Target, the ribosomal protein S18 acetylase RimI from bacteria (possibly one domain of it): MEIRLLRPDDANMYWDLRLEALSNNPEAFATSYEEAMSKEDPVREVSKRLADPDSFTFGAIWDDEIVGMMTLVTQETNKLKHAAHLIGVYVSPVVRNKGVGSQLLEKTIEKAKEEGYIEKINLSVVTSNESAIRLYEKAGFYTWGVEEKALKMHGDYYDEKHMTLDISDE
Starting binder, a nanobody of 113 residues: EVQLVESGGGVVQPGGSLRLSCVASRIDVSRNIMAWYRQTPGNQRDWLATIFRNGRQVYADSVKGRFTVSRDNAKNTVYLQMNSLRPEDTALYYCRDPRYGYWGQGTLVTVSS

Folding the sequences together gives this model.
């Protein structure tokens, strides 16, 4: 298994995992499965995003497939560029209990430190996702807020924790 | 160039069944996610069913329990078994690799008395 930064040519494997993620964990993503399935040419769009200098997507590659993903998004605005956001986090059940989430997170934090100007990483996670919350807490993320009714899906509401990791002391 | 050829449509009475086929060329259905959609005149195509590479299936609520997606890797073909058909299932049906903007011509299903 290899953990690496995804390139534009990885867009087809990325989209496969994205659809799996949206169908398995719809509450973890703002985009619905139906919205994703309605996109006309999503691999082209993903390829452009993977080439974007403000976005770093890491993938766990196993048997020529992406089985885990995590995206670090940076900001260009001078007042905001010290903070990055962690989004698009998913690990396929087929590699559960193999430390893939920890390895992806470690690589993503390492990338944030390498950029030099990033002082903190922010994320949002639904409160019901206890395993992801434990993963983030273990890495040093702390909760600074809970957003009630952050997502609405099929008449149900989901609360989100807002968490931050400080990396400026390194 | 990817080609998708849907077939198996026709006229059927309410409560009836049909099996649609989608023969693919230049893509390997066993290594790709494949999906079925339908379209009525003047509307966007609606997603109905997905079959993942590992065989896992996901369905839209409107067809769950009535439609089954499957594939035959030796024939590079995806199927949609449609049971308990209703007049509102009348539409042009398409298969697709949902990663790309390729569409075939579709196959027409008409459910009427």
């Amino acid at each position: 298994m290899e953990i690496r930064l995804l390139r534009p040519d990885d867009a087809n494997m990325y989209w496969d995992l994205r659809l799996e993620a949206l169908s398995n964990n719809p509450e973890a993503f703002a985009t619905s499965y139906e919205e994703a399935m309605s996109k006309e040419d999503p691999v082209r769009e993903v390829s452009k995003r993977l080439a974007d200098p403000d976005s770093f997507t890491f993938g766990a590659i196993w048997d020529d497939e992406i089985v885990g993903m995590m995206t670090l998004v940076t900001q260009e605005t001078n007042k905001l560029k010290h903070a990055a956001h962690l989004i698009g986090v998913y690990v396929s059940p087929v590699v559960r209990n193999k430390g893939v989430g920890s390895q992806l997170l470690e690589k993503t934090i390492e990338k944030a430190k390498e950029e030099g100007y990033i002082e903190k990483i922010n994320l949002s996670v639904v409160t019901s996702n206890e395993s992801a919350i434990r993963l983030y807490e273990k890495a040093g993320f702390y909760t600074w807020g809970v957003e009630e009714k952050a997502l609405k899906m099929h008449g149900d509401y989901y609360d989100e924790k807002h968490m931050t990791l400080d990396i400026s002391d390194e | 160039e990817v080609q998708l050829v849907e077939s198996g449509g026709g006229v059927v009475q309410p409560g009836g069944s049909l099996r649609l086929s989608c023969v693919a060329s230049r893509i390997d259905v066993s290594r790709n996610i494949m999906a079925w959609y339908r379209q009525t005149p003047g509307n966007q195509r609606d997603w109905l069913a997905t079959i993942f590479r590992n065989g896992r299936q996901v369905y839209a609520d409107s067809v769950k329990g009535r439609f089954t997606v499957s594939r035959d890797n030796a024939k590079n073909t995806v199927y949609l078994q449609m049971n308990s058909l209703r007049p509102e299932d009348t539409a042009l049906y398409y298969c697709r690799d949902p990663r790309y903007g390729y569409w075939g011509q579709g196959t027409l299903v008409t459910v009427s008395s």

Everything here is computed, not measured: a model predicts each complex, and its own confidence in the interface decides how each mutant fares. Whether any of these designs binds in reality is unknown.

Binder residues are numbered sequentially along the chain. The modelled site on the target is mostly helical. It mixes acidic residues (D16, E20, E34), greasy or aromatic ones (W15, L19, Y33, M37, V43) and small polar ones (N12, S23, N24), with K39 and E40 in a loop and E65 on a strand.

In the starting model, the binder's CDR1 places I33 against the target's D16 and L19. CDR2 covers Y33 and its surroundings with T50 and F52, while R53 pairs with D16 and E65, and R56 hydrogen-bonds to S23 and N24. CDR3 brings R96, P98, R99, Y100 and G101. Framework residues Y37 and W47 sit at M37, and W103 hydrogen-bonds to E40.

Each mutant below is compared with the template, the best design so far.

**Position 53**

Q: Is the swap R to N at position 53 tolerated without loss of affinity?

A: Yes, and predicted affinity even improves. In the template, R53 in CDR2 forms salt bridges with the target's D16 and E65. N53 is neutral and settles into no lasting contact with the target. The listed contacts don't explain the gain, since they show only a loss. The mutant becomes the template, with N53.

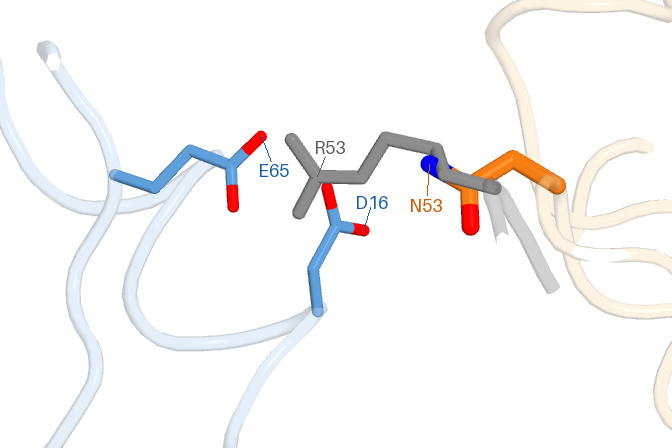
R to N at position 53, near the target's D16 and E65, with the old side chain in gray, the new one in orange and the target's residues in blue. These views use one predicted model apiece and draw its polar contacts as dashes; the text goes by what most predictions agree on, which may be fewer bonds.

**Positions 99 and 100**

Q: If R to S at position 99 and Y to F at position 100 were adopted together, would they be worth keeping for binding purposes?

A: No, predicted binding declines sharply with them. In the template's CDR3, R99 lies against the target's W15 and V43, forms a salt bridge with D16 and shares a backbone-to-backbone hydrogen bond with V43. Y100 hydrogen-bonds to N12 and touches V43. The model cannot place the mutant with confidence, so its new contacts are unknown. A likely factor is that serine carries no charge to offer D16, though the swaps are not separated. The template stays.

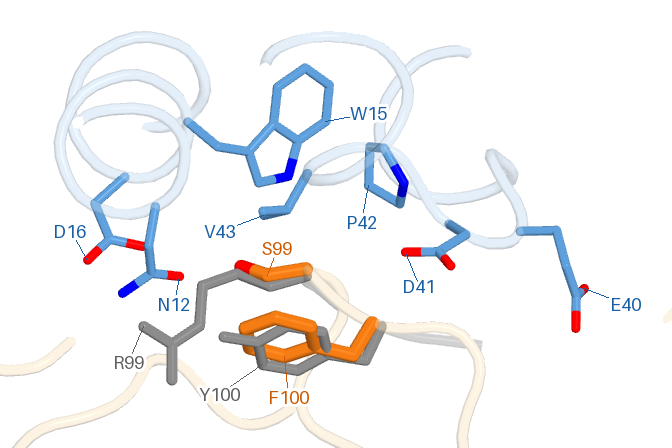
R to S at position 99 and Y to F at position 100, with the target's N12, W15, D16 and V43 nearby.

**Positions 33 and 99**

Q: I'd be much obliged if you could tell me whether I to R at position 33 with R to M at position 99 improves the affinity of this binder for the target.

A: No, predicted affinity drops a long way. I33, in CDR1, rests on the target's D16 and L19, and R99 supplies the contacts with W15, D16 and V43 described above. The mutant has no reliable modelled placement. Methionine can still offer greasy contact but not a positive charge, which may matter beside D16; the new arginine at 33 evidently doesn't make up for it. The template is unchanged.

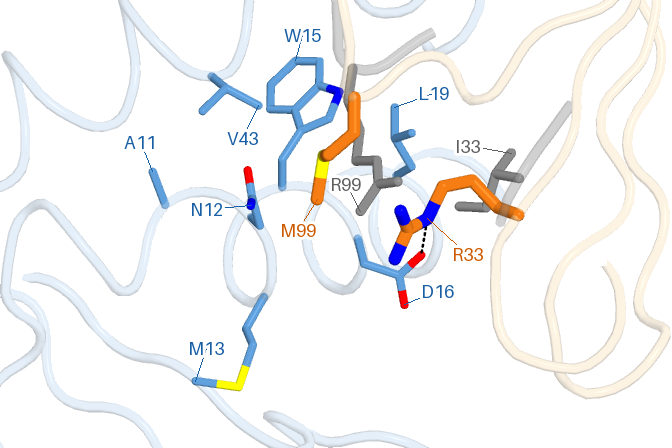
I to R at position 33 and R to M at position 99, among the target's W15, D16, L19 and V43.

**Positions 33, 99 and 100**

Q: Do I to W at position 33, R to E at position 99 and Y to L at position 100 favour binding or disfavour it?

A: They disfavour it, strongly, by the model's prediction. The template has I33 on the target's D16 and L19, R99 paired with D16, and Y100 bonded to N12. None of the replacements can be located dependably. Glutamate at 99 would put a negative charge where a positive one met D16, a plausible cause of trouble, but three swaps arrive at once and the blame cannot be divided. The template stays.

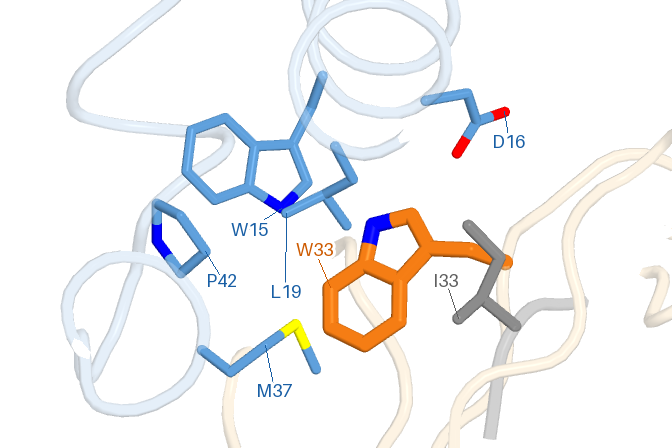
I to W at position 33, beside the target's W15, D16, L19 and M37.

**Positions 98 and 99**

Q: In a hypothetical where the template acquires P to L at position 98 and R to N at position 99, which direction would binding move?

A: Downward, most likely, and by a large margin. P98 in CDR3 sits against the target's L19 and M37, next to R99 with its D16 salt bridge. The model gives no trustworthy position for L98 or N99. Asparagine is polar but uncharged, so losing the pairing with D16 is a reasonable suspect; the effect of leucine remains unknown. The template is kept.

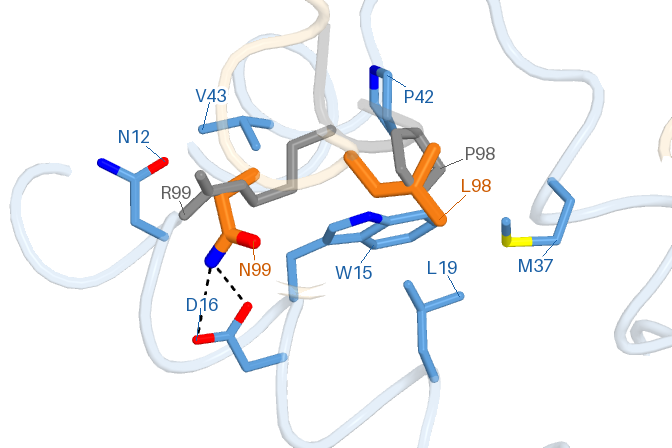
P to L at position 98 and R to N at position 99, near the target's W15, D16, L19 and M37.

**Positions 99 and 101**

Q: Are R to L at position 99 and G to I at position 101 tolerated without loss of affinity?

A: No, much of the predicted affinity is lost. R99 holds its usual contacts with the target's W15, D16 and V43, while G101 shares a backbone-to-backbone hydrogen bond with E40. The mutant's interface is not modelled confidently. Leucine cannot replace arginine's charge, and isoleucine is far bulkier than glycine; either could contribute. The template stays as it is.

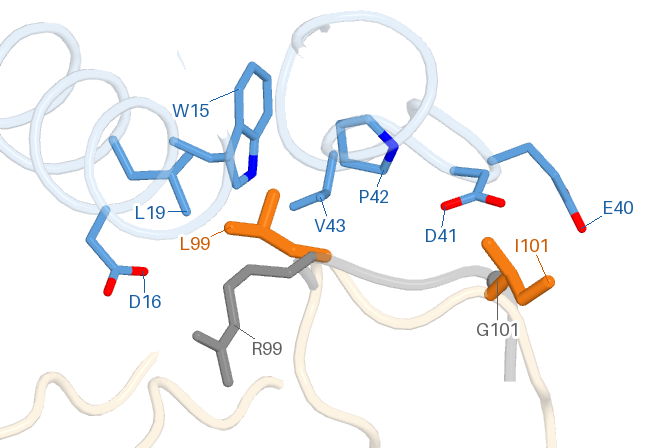
R to L at position 99 and G to I at position 101, laid onto the earlier design's pose, with the target's W15, D16, E40 and V43.

**Positions 56, 100 and 101**

Q: If R to Y at position 56, Y to I at position 100 and G to D at position 101 were adopted, would they be worth keeping for binding purposes?

A: No, predicted binding falls steeply with them. R56, in CDR2, hydrogen-bonds to the target's S23, including its backbone, and to N24. Y100 bonds to N12, and G101 meets the backbone of E40. No dependable pose emerges for the mutant. One possible reason is that D101 brings a negative charge close to E40, but the three swaps are inseparable here. The template is retained.

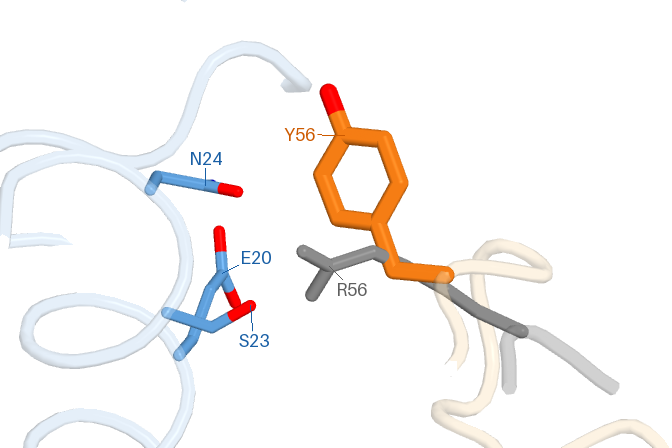
R to Y at position 56, facing the target's E20, S23 and N24.

**Positions 50 and 58**

Q: I'd be much obliged if you could tell me whether T to S at position 50 with V to I at position 58 improves the affinity of this binder for the target.

A: Yes, predicted affinity improves. Both residues are in CDR2. T50 hydrogen-bonds to the target's Y33; S50 keeps that bond and also nestles against the ring. V58 only grazes S23 and Y33, whereas I58 makes firm contact with Y33. The larger greasy side chain probably helps, although the two swaps come together. The template now carries S50 and I58 as well as N53.

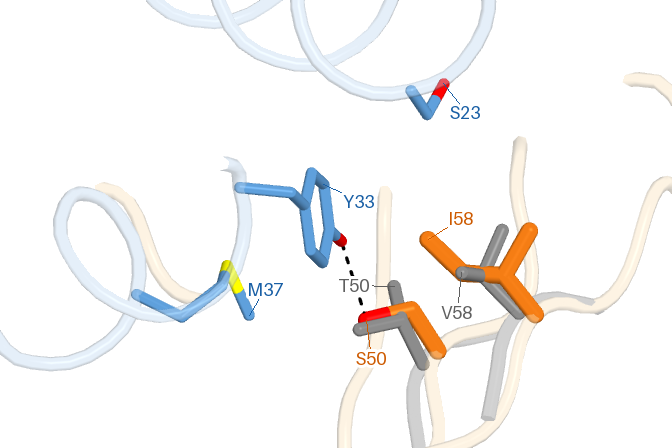
T to S at position 50 and V to I at position 58, around the target's S23, Y33 and M37.

**Positions 52 and 56**

Q: Do F to M at position 52 and R to N at position 56 favour binding or disfavour it?

A: They disfavour it, according to the prediction. M52 keeps the contacts F52 has with the target's L19 and Y33. The visible loss is at 56: R56 hydrogen-bonds to S23 and N24, while N56 finds no stable partner. Asparagine is shorter than arginine and may not reach, though the pair is not tested apart. The template stands.

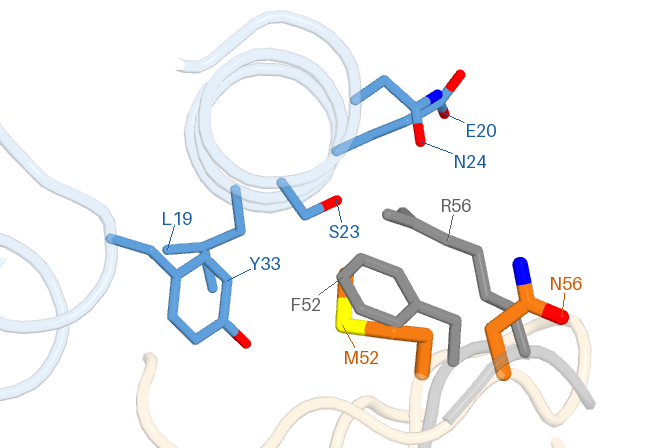
F to M at position 52 and R to N at position 56, over the target's L19, S23, N24 and Y33.

**Positions 52, 53 and 98**

Q: In a hypothetical where the template acquires F to M at position 52, N to K at position 53 and P to A at position 98, which direction would binding move?

A: Upward, most likely. M52 trades F52's contact with the target's L19 for one with S23, and keeps Y33. K53 forms salt bridges with D16 and E65, where N53 had no steady contact. A98 only brushes W15 and L19, giving up P98's backbone hydrogen bond to W15 and its contact with M37. Elsewhere, R99 gains a backbone hydrogen bond to N12 and a contact with M13 but leaves W15, and R96 loses its bonds to the backbone of M37 and K39. Lysine's charge suits the two acids, a likely but unproven source of the gain. The template takes on M52, K53 and A98.

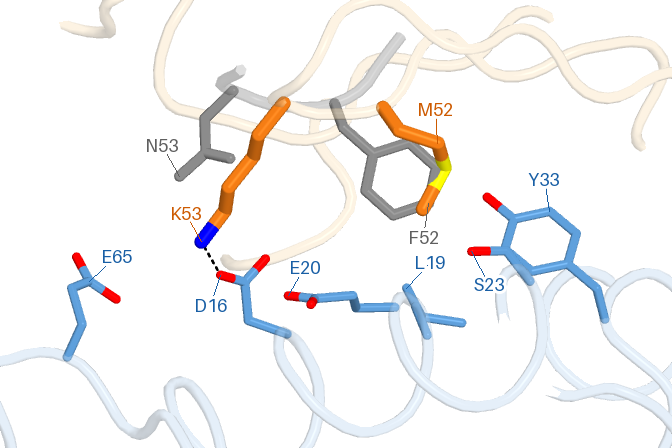
F to M at position 52 and N to K at position 53, near the target's D16, S23, Y33 and E65.

**Position 33**

Q: Is the swap I to T at position 33 tolerated without loss of affinity?

A: No, some predicted affinity is lost. I33 rests on the target's L19; T33 leaves it and lightly touches Y33 instead. M52 picks up a contact with L19, which evidently isn't enough. Threonine is smaller and more polar than isoleucine, so it probably suits greasy L19 less well. This swap is made alone, so the decline belongs to it. The template is unchanged.

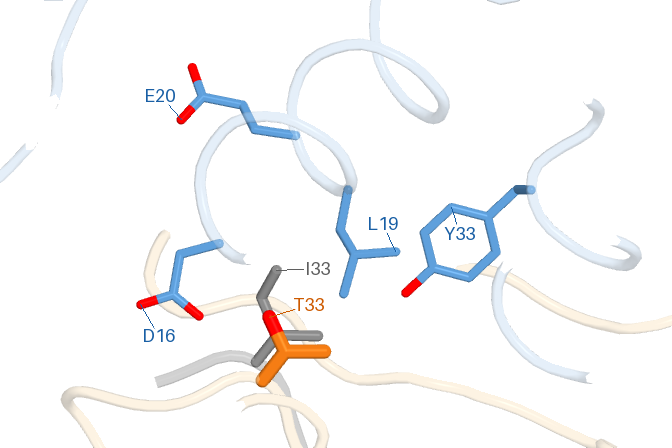
I to T at position 33, near the target's D16, L19, E20 and Y33.

**Positions 35, 58 and 100**

Q: If A to G at position 35, I to V at position 58 and Y to L at position 100 were adopted, would they be worth keeping for binding purposes?

A: No, predicted binding declines severely with them. G35 loses a faint touch on the target's M37, V58 keeps Y33 but drops S23, and L100 loses Y100's contact with N12. R99 also gives up its backbone hydrogen bond to N12, its contact with M13 and its salt bridge with E65. New contacts from M52 to L19 and from A98 to W15 and M37 don't compensate. Losing the E65 charge pair probably hurts, but no single swap can be blamed. The template stays.

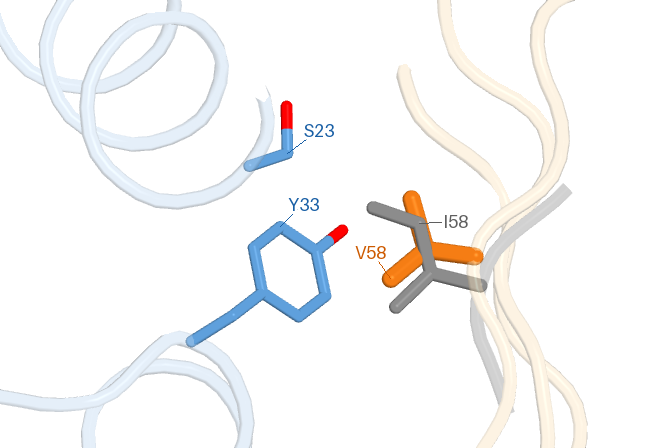
I to V at position 58, beside the target's S23 and Y33.

**Positions 33, 58 and 98**

Q: I'd be much obliged if you could tell me whether I to V at position 33, I to L at position 58 and A to G at position 98 improve the affinity of this binder for the target.

A: No, predicted affinity drops. V33 loses I33's contact with the target's L19 and only skims Y33. L58 still touches S23 and Y33, and G98 meets W15 and L19 as lightly as A98 does. The shorter valine may therefore be part of the problem, though the swaps aren't separated. The template is kept.

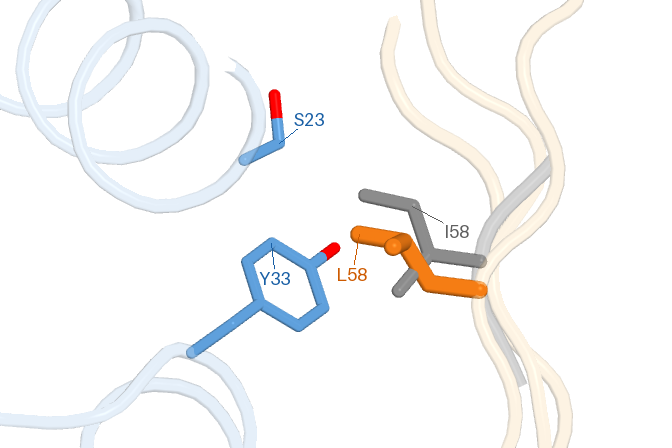
I to L at position 58, against the target's S23 and Y33.

**Position 98**

Q: Does A to D at position 98 favour binding or disfavour it?

A: It disfavours it, by a wide predicted margin. A98 has only slight contact with the target's W15 and L19. D98 gains a hydrogen bond to W15 and a firmer contact with L19, yet it also sits close to D16. Two negative charges repel, the likeliest reason for the fall. Elsewhere, the binder's D61 comes near the target's E34, and R99 and Y100 lose contacts with N12. The swap stands alone, so the result is its own. The template stays.

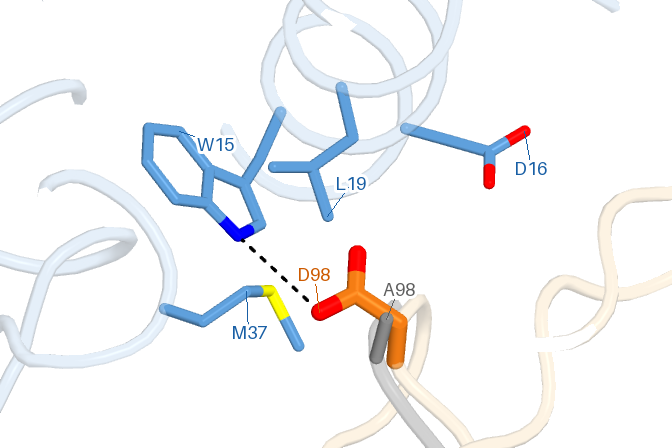
A to D at position 98, close to the target's W15, D16 and L19.

**Positions 50 and 100**

Q: In a hypothetical where the template acquires S to Y at position 50 and Y to L at position 100, which direction would binding move?

A: Downward, most likely, and far. S50 hydrogen-bonds to the target's Y33 and lies against it, while Y100 touches N12. The mutant can't be placed with confidence. Tyrosine is much larger than serine and may crowd Y33, but the change at 100 could matter equally. The template remains.

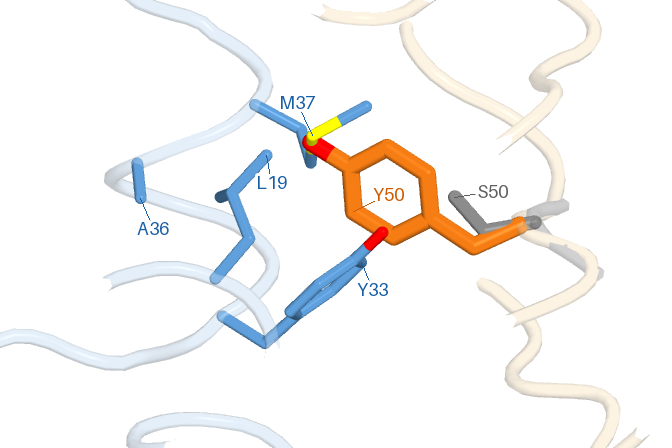
S to Y at position 50, laid onto the earlier design's pose, near the target's L19, Y33 and M37.

**Positions 56, 99 and 100**

Q: Are R to G at position 56, R to G at position 99 and Y to P at position 100 tolerated without loss of affinity?

A: No, predicted affinity is lost. G56 gives up R56's hydrogen bonds to the target's S23 and N24. G99 gives up everything R99 holds: N12, M13, D16 and the salt bridge with E65. P100 still touches N12. Glycine has no side chain to replace either arginine, which probably accounts for much of the decline. The template is unchanged.

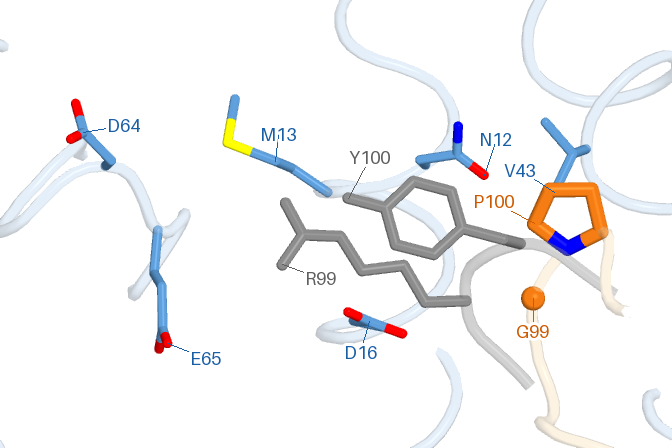
R to G at position 99 and Y to P at position 100, near the target's N12, M13, D16 and E65.

**The design that results**

The overall best is the template formed by the swaps at positions 52, 53 and 98. It differs from the start by S50, M52, K53, I58 and A98. It is predicted to bind far better than the start, with moderate confidence in its interface.

Final binder: EVQLVESGGGVVQPGGSLRLSCVASRIDVSRNIMAWYRQTPGNQRDWLASIMKNGRQIYADSVKGRFTVSRDNAKNTVYLQMNSLRPEDTALYYCRDARYGYWGQGTLVTVSS

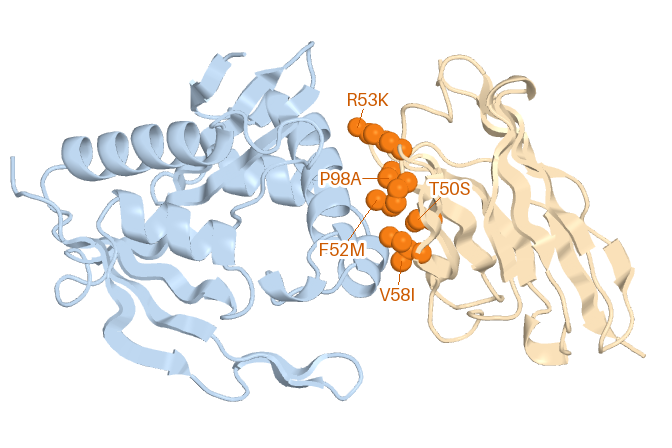
The whole final complex, with the target in pale blue, the binder in pale orange and the side chains that differ from the start as orange spheres.

**What this target wants from a binder**

The predictions favor a positive side chain facing the acidic D16 and E65. R99 is the clearest candidate: every mutant that replaces it does worse, whether the newcomer is small, greasy, polar or acidic, though always alongside another swap. Position 53 is subtler. Asparagine alone beats arginine there, and lysine arrives in a winning trio, so charge helps at most conditionally.

Around Y33, the predictions favor a small hydroxyl residue at 50 and isoleucine at 58, with methionine acceptable at 52 in the right company. Arginine at 56 looks worth keeping for S23 and N24, since tyrosine, asparagine and glycine all appear only in losing mutants. At 33, isoleucine suits L19; threonine alone is worse, and valine, arginine and tryptophan fare no better in combination.

Y100 and G101 also look best left alone, on evidence that is always shared with other swaps. At 98, a small neutral residue fits the best design, while an acid beside D16 is the clearest thing to avoid. Y37 and W47 keep their contacts around M37 throughout, but no mutant tests them.